Sequence edits in a minibinder against a winged helix-turn-helix protein

The target was a winged helix-turn-helix domain-containing protein from Desulfarculaceae.

Target sequence: MQDTERKEALKRLKQERKEAIKVNAALANQQKKDLGRIKERLAQGPATTLEVAQDLGMPPKEALWYLAAMRKYGMVMEAAKSGDYFTYELVPQDSAAC

Starting minibinder sequence: SEEMEKAVAEILALYDEKGPDEMEVKDLSESTKKKLKELLKEEDPESALKIIKENLKILKEEGKVGPEPIKEFLEQYPLVDAVVKNQ

Predicted starting complex, target first:
Amino acid sequence: MQDTERKEALKRLKQERKEAIKVNAALANQQKKDLGRIKERLAQGPATTLEVAQDLGMPPKEALWYLAAMRKYGMVMEAAKSGDYFTYELVPQDSAAC
Amino acid sequence: SEEMEKAVAEILALYDEKGPDEMEVKDLSESTKKKLKELLKEEDPESALKIIKENLKILKEEGKVGPEPIKEFLEQYPLVDAVVKNQ
Repeated sequence: MQDTERKEALKRLKQERKEAIKVNAALANQQKKDLGRIKERLAQGPATTLEVAQDLGMPPKEALWYLAAMRKYGMVMEAAKSGDYFTYELVPQDSAAC
Repeated sequence: SEEMEKAVAEILALYDEKGPDEMEVKDLSESTKKKLKELLKEEDPESALKIIKENLKILKEEGKVGPEPIKEFLEQYPLVDAVVKNQ
């Protein structure tokens, strides 16, 4: 009984891990594309979360996901507020001078 | 998870009481602060709450403030954070 339950639990964990890796890889590829689109938009000028969402045709919650994470990792910075929302602007990615 | 459900309920209660602009870290229980820091991968609860407040403002303008949209936002964010971190 214990050996059978351990074998079944191990099988289930392996299957769950394999499926999660596949789903995460597909999602990561889409999110890389979305990040590129956001960077291209911010290269044109600063934008609020709602402006990024509108200009790219993505849900505002997804734009917030990307901008919040990008701010944390130094890719964007918050600038002056526009109404109730911060504007975000691109931090230069190539800092060869420094 | 039960901890996430409690955190979402607390956020909504504060939203109903004060609105997104008036919510402060001091208004949050320690368990909620800990959970938000964990889910949003932030070092301090002020940064975590800032993200939640912007999410609530967006939801307010869409007329969608409720437990499920907030829960969905928190569940999905760690995957996005990992992708951005690796760029």

All structures and binding changes described here were computational predictions, not experimental observations.

Against the starting design, which served as the first reference, I51K+N55L was predicted to win on binding. Both edits lay in the binder's third helix. K51 packed against target A68 as the isoleucine had, while L55 rested on target L64, which the asparagine had only grazed. Nearby, binder E54 gave up a hydrogen bond to target T49 and formed a salt bridge with target R71, replacing one from binder E42. Better hydrophobic cover of L64 was a plausible cause, although neither edit was tested alone. This variant became the reference.

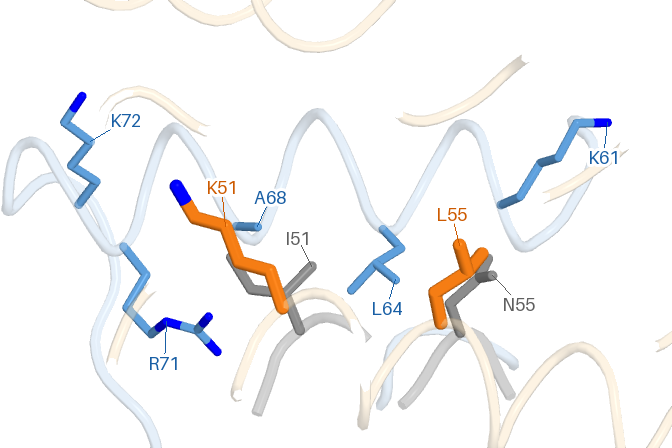
I51K+N55L near target L64, A68 and R71, with old side chains in gray, new ones in orange and target residues in blue. The close-ups each come from a single predicted structure, whose polar contacts are dashed; the text follows the consensus of the predictions, so the two can differ.

Relative to that reference, E62Y was computed to be far worse. The tyrosine, also in the third helix, packed against target P60 just as the glutamate had, so the ring found no new partner. The salt bridge from binder E54 to target R71 disappeared, but the local contacts did little to explain so large a loss.

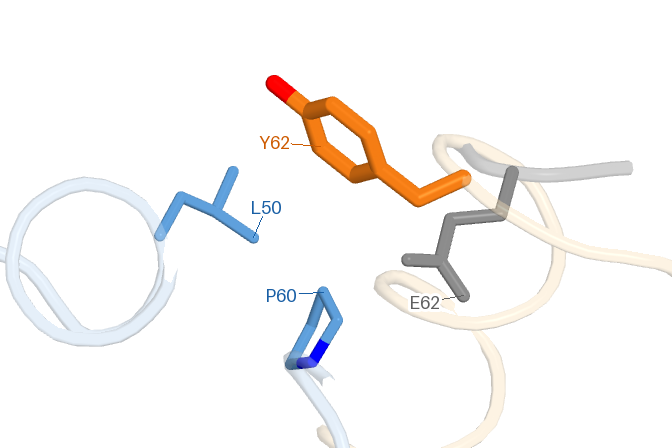
E62Y beside target L50 and P60.

According to the prediction, D81S made the binder worse at holding the target. In the binder's fourth helix, D81 had formed a salt bridge with target K72 and had both hydrogen-bonded to and packed against target Y73. Serine kept only the hydrogen bond, and binder E54 again parted from target R71. A hydroxyl apparently could not substitute for a carboxylate beside this lysine.

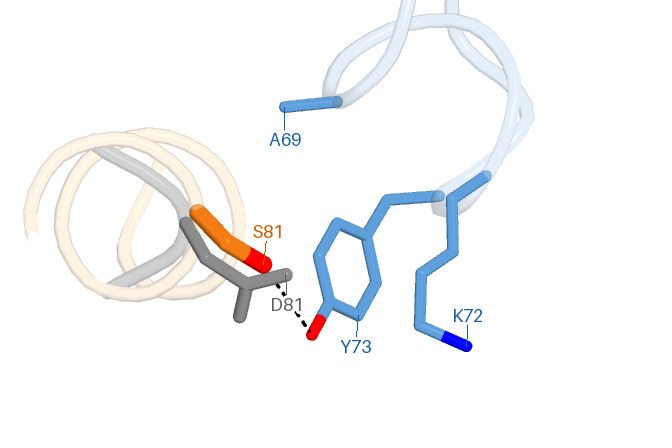
D81S with target A69, K72 and Y73.

In silico, K51R+F73Q+Y77F+K85R sharply lowered affinity. The binder adopted a different pose, in which R51 had left target A68 and made a backbone hydrogen bond with target Q31. In the fourth helix, binder F73 had covered target L64 and W65, Y77 had covered target W65 and A69, and K85 had leaned on target Y73. None of their replacements kept a stable contact. Making position 73 polar may have weakened the hydrophobic face, but the effects of the edits could not be separated.

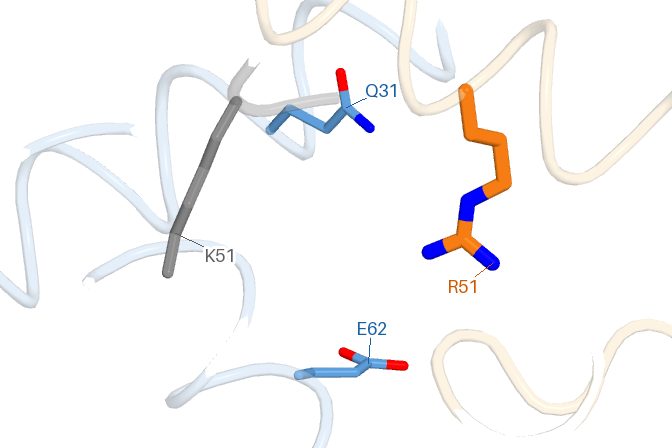
K51R with target Q31 and E62, the old binder superimposed on the new pose.

With K50D, the modelled complex seemed more loosely bound. K50, in the binder's third helix, had formed a salt bridge with target E78 despite lying near the positive charge of target R71. The shorter, negative aspartate engaged neither, and binder E54 lost its bridge to R71. The pairing with E78 appeared to be worth more than any repulsion from the arginine.

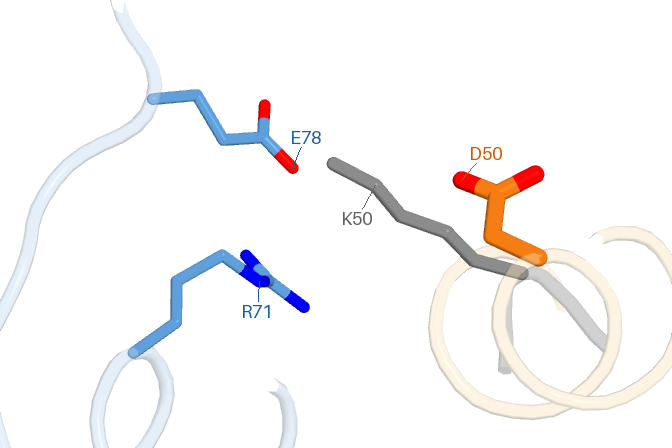
K50D near target R71 and E78.

Against the reference, E54I+K57A+F73M+V84P was expected to lose on binding. Binder E54 had packed on target L64, paired with R71 and hydrogen-bonded to Y88. In the altered pose that followed, I54 lay on target W65 and Y66 instead. Position 57 stayed marginal, and M73 touched target W65, A68, A69 and K72 but not L64. Binder V84 had nestled among target L35, A69, M70 and Y73, whereas P84 had no lasting contact. Either removing the charge at 54 or placing proline in the fourth helix could have unsettled the original arrangement.

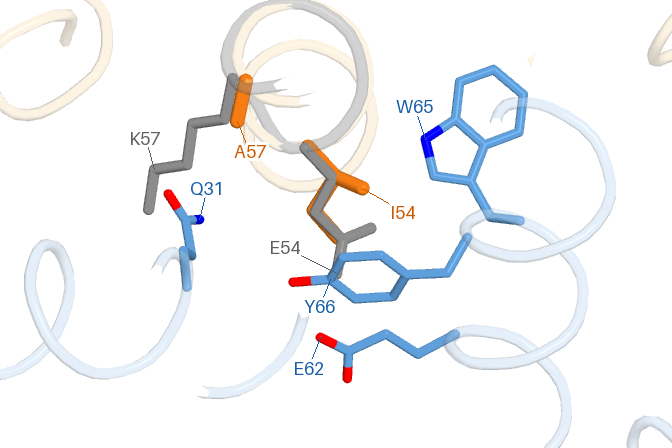
E54I+K57A with target Q31, W65 and Y66, the old binder superimposed on the new pose.

The comparison of L14M+K51E+F73L+V84L with the reference predicted much weaker binding. Binder position 14, in the first helix, remained outside the interface. E51 still packed on target A68 and gained a salt bridge with R71, but it lay near the like charge of target E78, and binder E54 lost its own bridge to R71. L73 contacted target K61 and W65 but released L64. L84 kept the valine's partners and also reached target M75. The new contacts evidently did not compensate, though no single edit could be blamed.

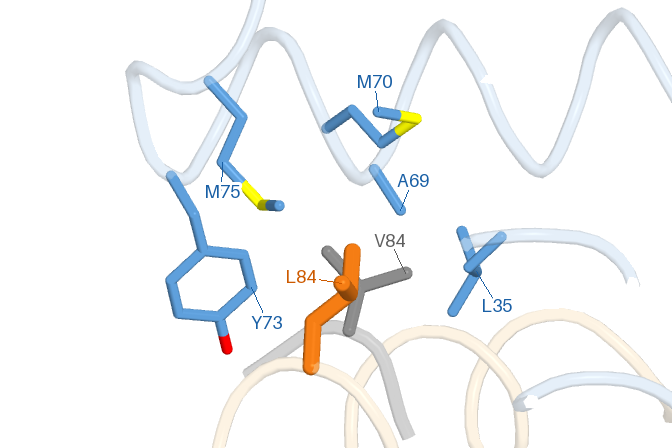
V84L among target L35, A69, M70, Y73 and M75.

According to the prediction, K50N weakened the binder's hold. Like aspartate, the neutral asparagine made no persistent contact, and binder E54 once more lost its bridge to target R71. The two results together suggested that the problem was losing the long, positive side chain that reached target E78, rather than introducing a negative charge.

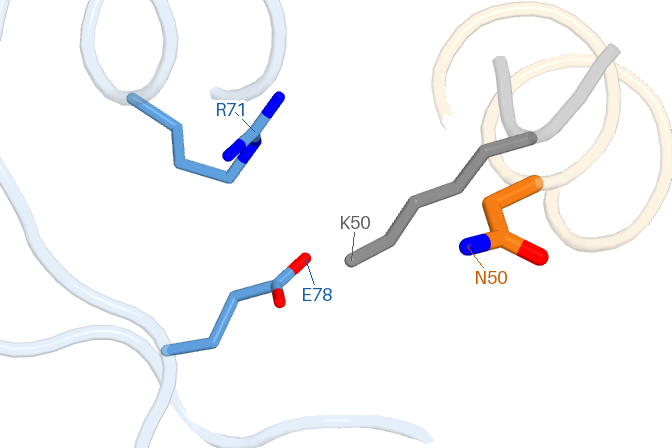
K50N near target R71 and E78.

In silico, K51R alone reduced affinity severely. The lysine had packed against target A68, but with arginine the binder could not be placed reliably, so no new contacts could be assigned. The charge was unchanged, so the broader guanidinium group may have fitted poorly beside the target helix. This edit might also have been enough to account for the loss in the earlier variant that contained it.

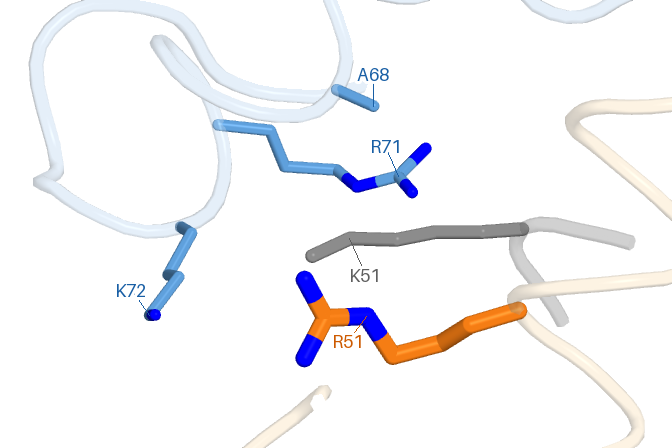
K51R near target A68, R71 and K72, the variant superimposed on the earlier design's pose.

With V80L+K85S, the predicted complex seemed less tightly bound. Both edits were in the binder's fourth helix. L80 retained the valine's contacts with target W65 and Y66 and extended to Q31 and A69, while S85 still touched target Y73. Binder Y77, however, came away from target W65. The larger leucine may have crowded its neighbour, although shortening the lysine could also have contributed.

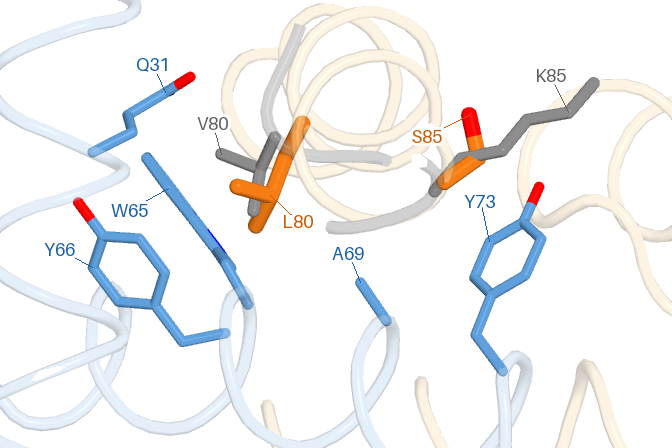
V80L+K85S with target Q31, W65, Y66, A69 and Y73.

Against the reference, E61P was predicted to come out ahead on binding. At this position in the binder's third helix, glutamate and proline both only brushed target Y85. Elsewhere, binder E72 gained packing against target W65, and binder E62 left target P60. Proline may have helped by restricting the local backbone, since its own contacts offered no explanation. This variant became the reference.

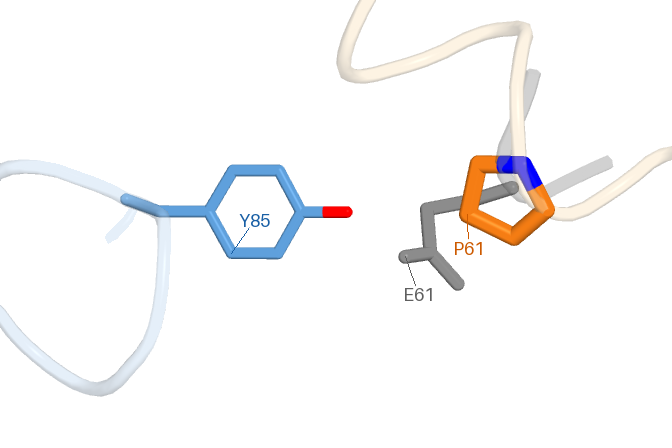
E61P beside target Y85.

Compared with the new reference, E42M+L55F+V80I+K85I was computed to bind far less well, and no dependable pose emerged. In the reference, binder loop residue E42 had lightly touched target K72, L55 had packed on target L64, V80 on target W65 and Y66, and K85 on target Y73. Extra bulk at 55 or 80 could have disrupted a close fit, but the cause remained unresolved.

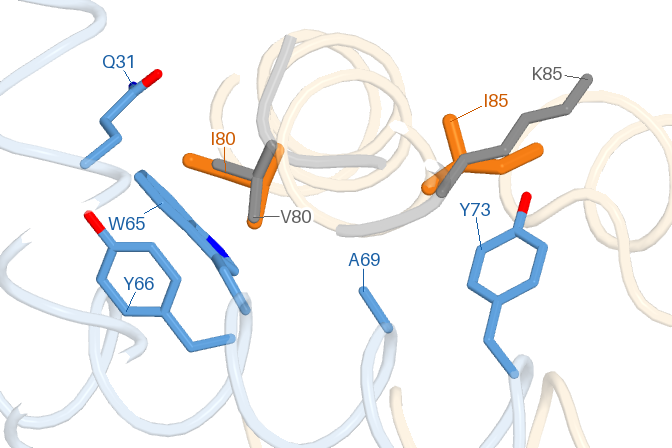
V80I+K85I with target Q31, W65, Y66, A69 and Y73.

According to the prediction, E2S+P20A+D44P+E54D improved the binder's hold on the target. Binder position 2, in the first helix, and loop positions 20 and 44 had no regular target contact before or after. D54 preserved the packing on target L64 and the salt bridge with R71, remained near target E78, and dropped the hydrogen bond to Y88. Binder K50 also gained packing against target R71, while binder I58 left target L64. The shorter acid may have suited this charged patch, but the remote edits could equally have acted through the binder's fold. The whole set was carried forward as the reference.

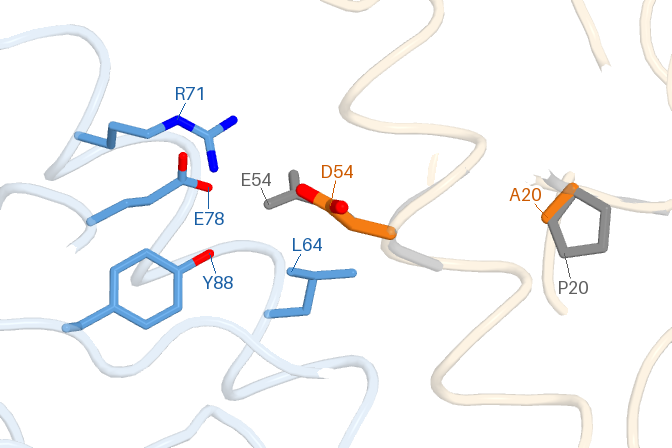
E54D and P20A, shown with target L64, R71, E78 and Y88.

In silico, E42F+L55Y caused a large drop in affinity. F42, in its binder loop, remained at the fringe of target K72. Y55 kept the leucine's contacts with target K61 and L64 and added W65, but binder D54 and F73 both lost their packing on L64, and D54 lost its bridge to target R71. The aromatic ring may have displaced these neighbours. That reading agreed with the earlier variant containing L55F, although both variants also changed position 42.

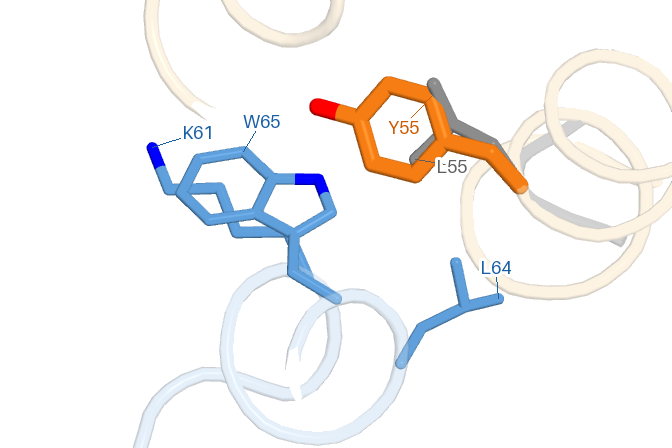
L55Y with target K61, L64 and W65.

With L79I+V83T, the modelled complex seemed about as tightly bound as before. In the binder's fourth helix, I79 packed against target L27, which the leucine had only skimmed. T83 gave up the valine's contacts with target A28 and K32 but stayed on Q31 and hydrogen-bonded to it. The gains and losses may have cancelled, and the reference was retained.

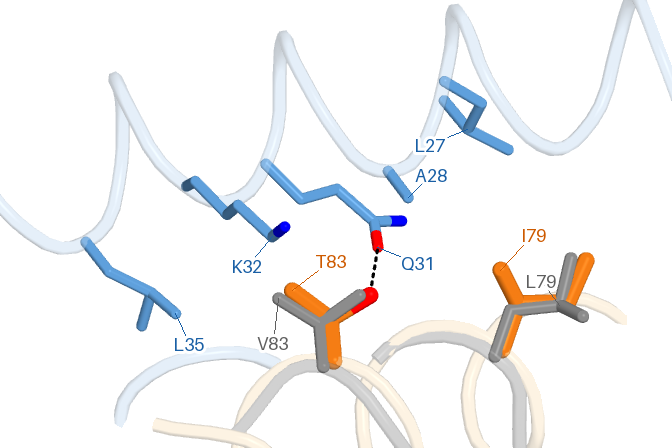
L79I+V83T with target L27, A28, Q31, K32 and L35.

Against the reference, E62R+V84F was expected to lose heavily on binding, and it yielded no trustworthy pose. Binder E62 had made only slight contact with target P60, whereas V84 had occupied the site formed by target L35, A69, M70 and Y73. Phenylalanine may have been too large there. The charge reversal was also a candidate, since E62Y alone had produced a large predicted loss.

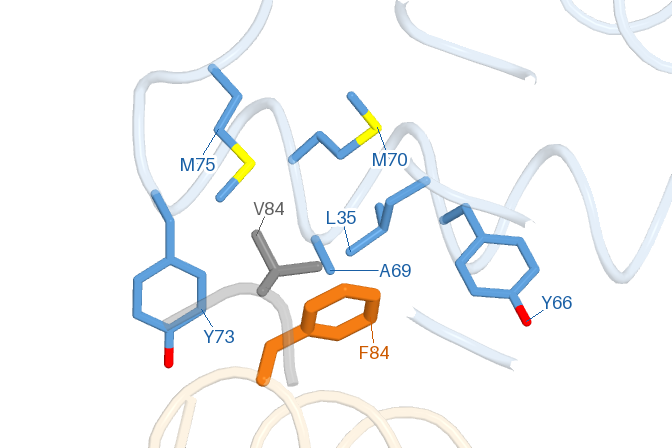
V84F among target L35, Y66, A69, M70, Y73 and M75.

The best design overall carried E2S+P20A+D44P+I51K+E54D+N55L+E61P. It was predicted to bind far better than the starting design, with a confidently modelled interface.

Final minibinder sequence: SSEMEKAVAEILALYDEKGADEMEVKDLSESTKKKLKELLKEEPPESALKKIKDLLKILKPEGKVGPEPIKEFLEQYPLVDAVVKNQ

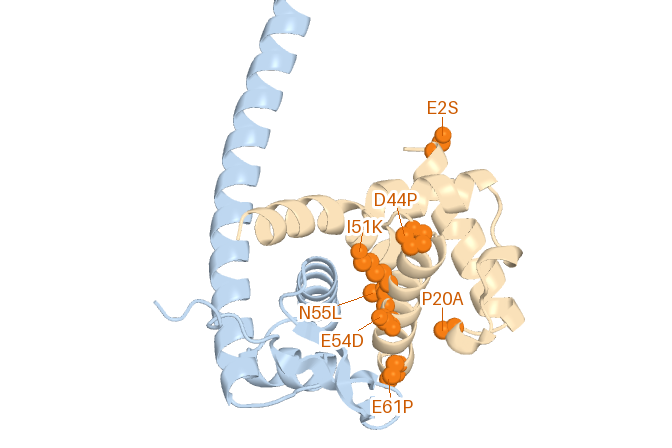
The final complex, with the target in pale blue, the binder in pale orange and side chains that differ from the start as orange spheres.

Taken together, the predictions favored a binder that covered the target's hydrophobic surface with its third and fourth helices. The preferred designs placed binder L55 and F73 on target L64, binder F73 and V80 on target W65, binder Y77 on target A69, and a compact valine at 84 among target L35, A69, M70 and Y73. Around this surface, they favored lysine at binder position 50 for target E78, an acid at 54 for target R71 and aspartate at 81 for target K72 and Y73. The bridge to R71 appeared with the first improvement and was lost in many of the weaker variants. Lysine at binder position 51, over target A68, and proline at 61 were also preferred, while the pair at 79 and 83 tolerated modest change.

Single edits argued against short polar or acidic residues at binder position 50, arginine at 51, tyrosine at 62 and serine at 81. Combined edits argued, less conclusively, against aromatic rings at 55, replacing F73, larger side chains at 80 or 84, and proline at 84. Added bulk often reached more of the target without improving predicted binding, so the predictions favored side chains that fitted their sites and left neighbouring contacts intact.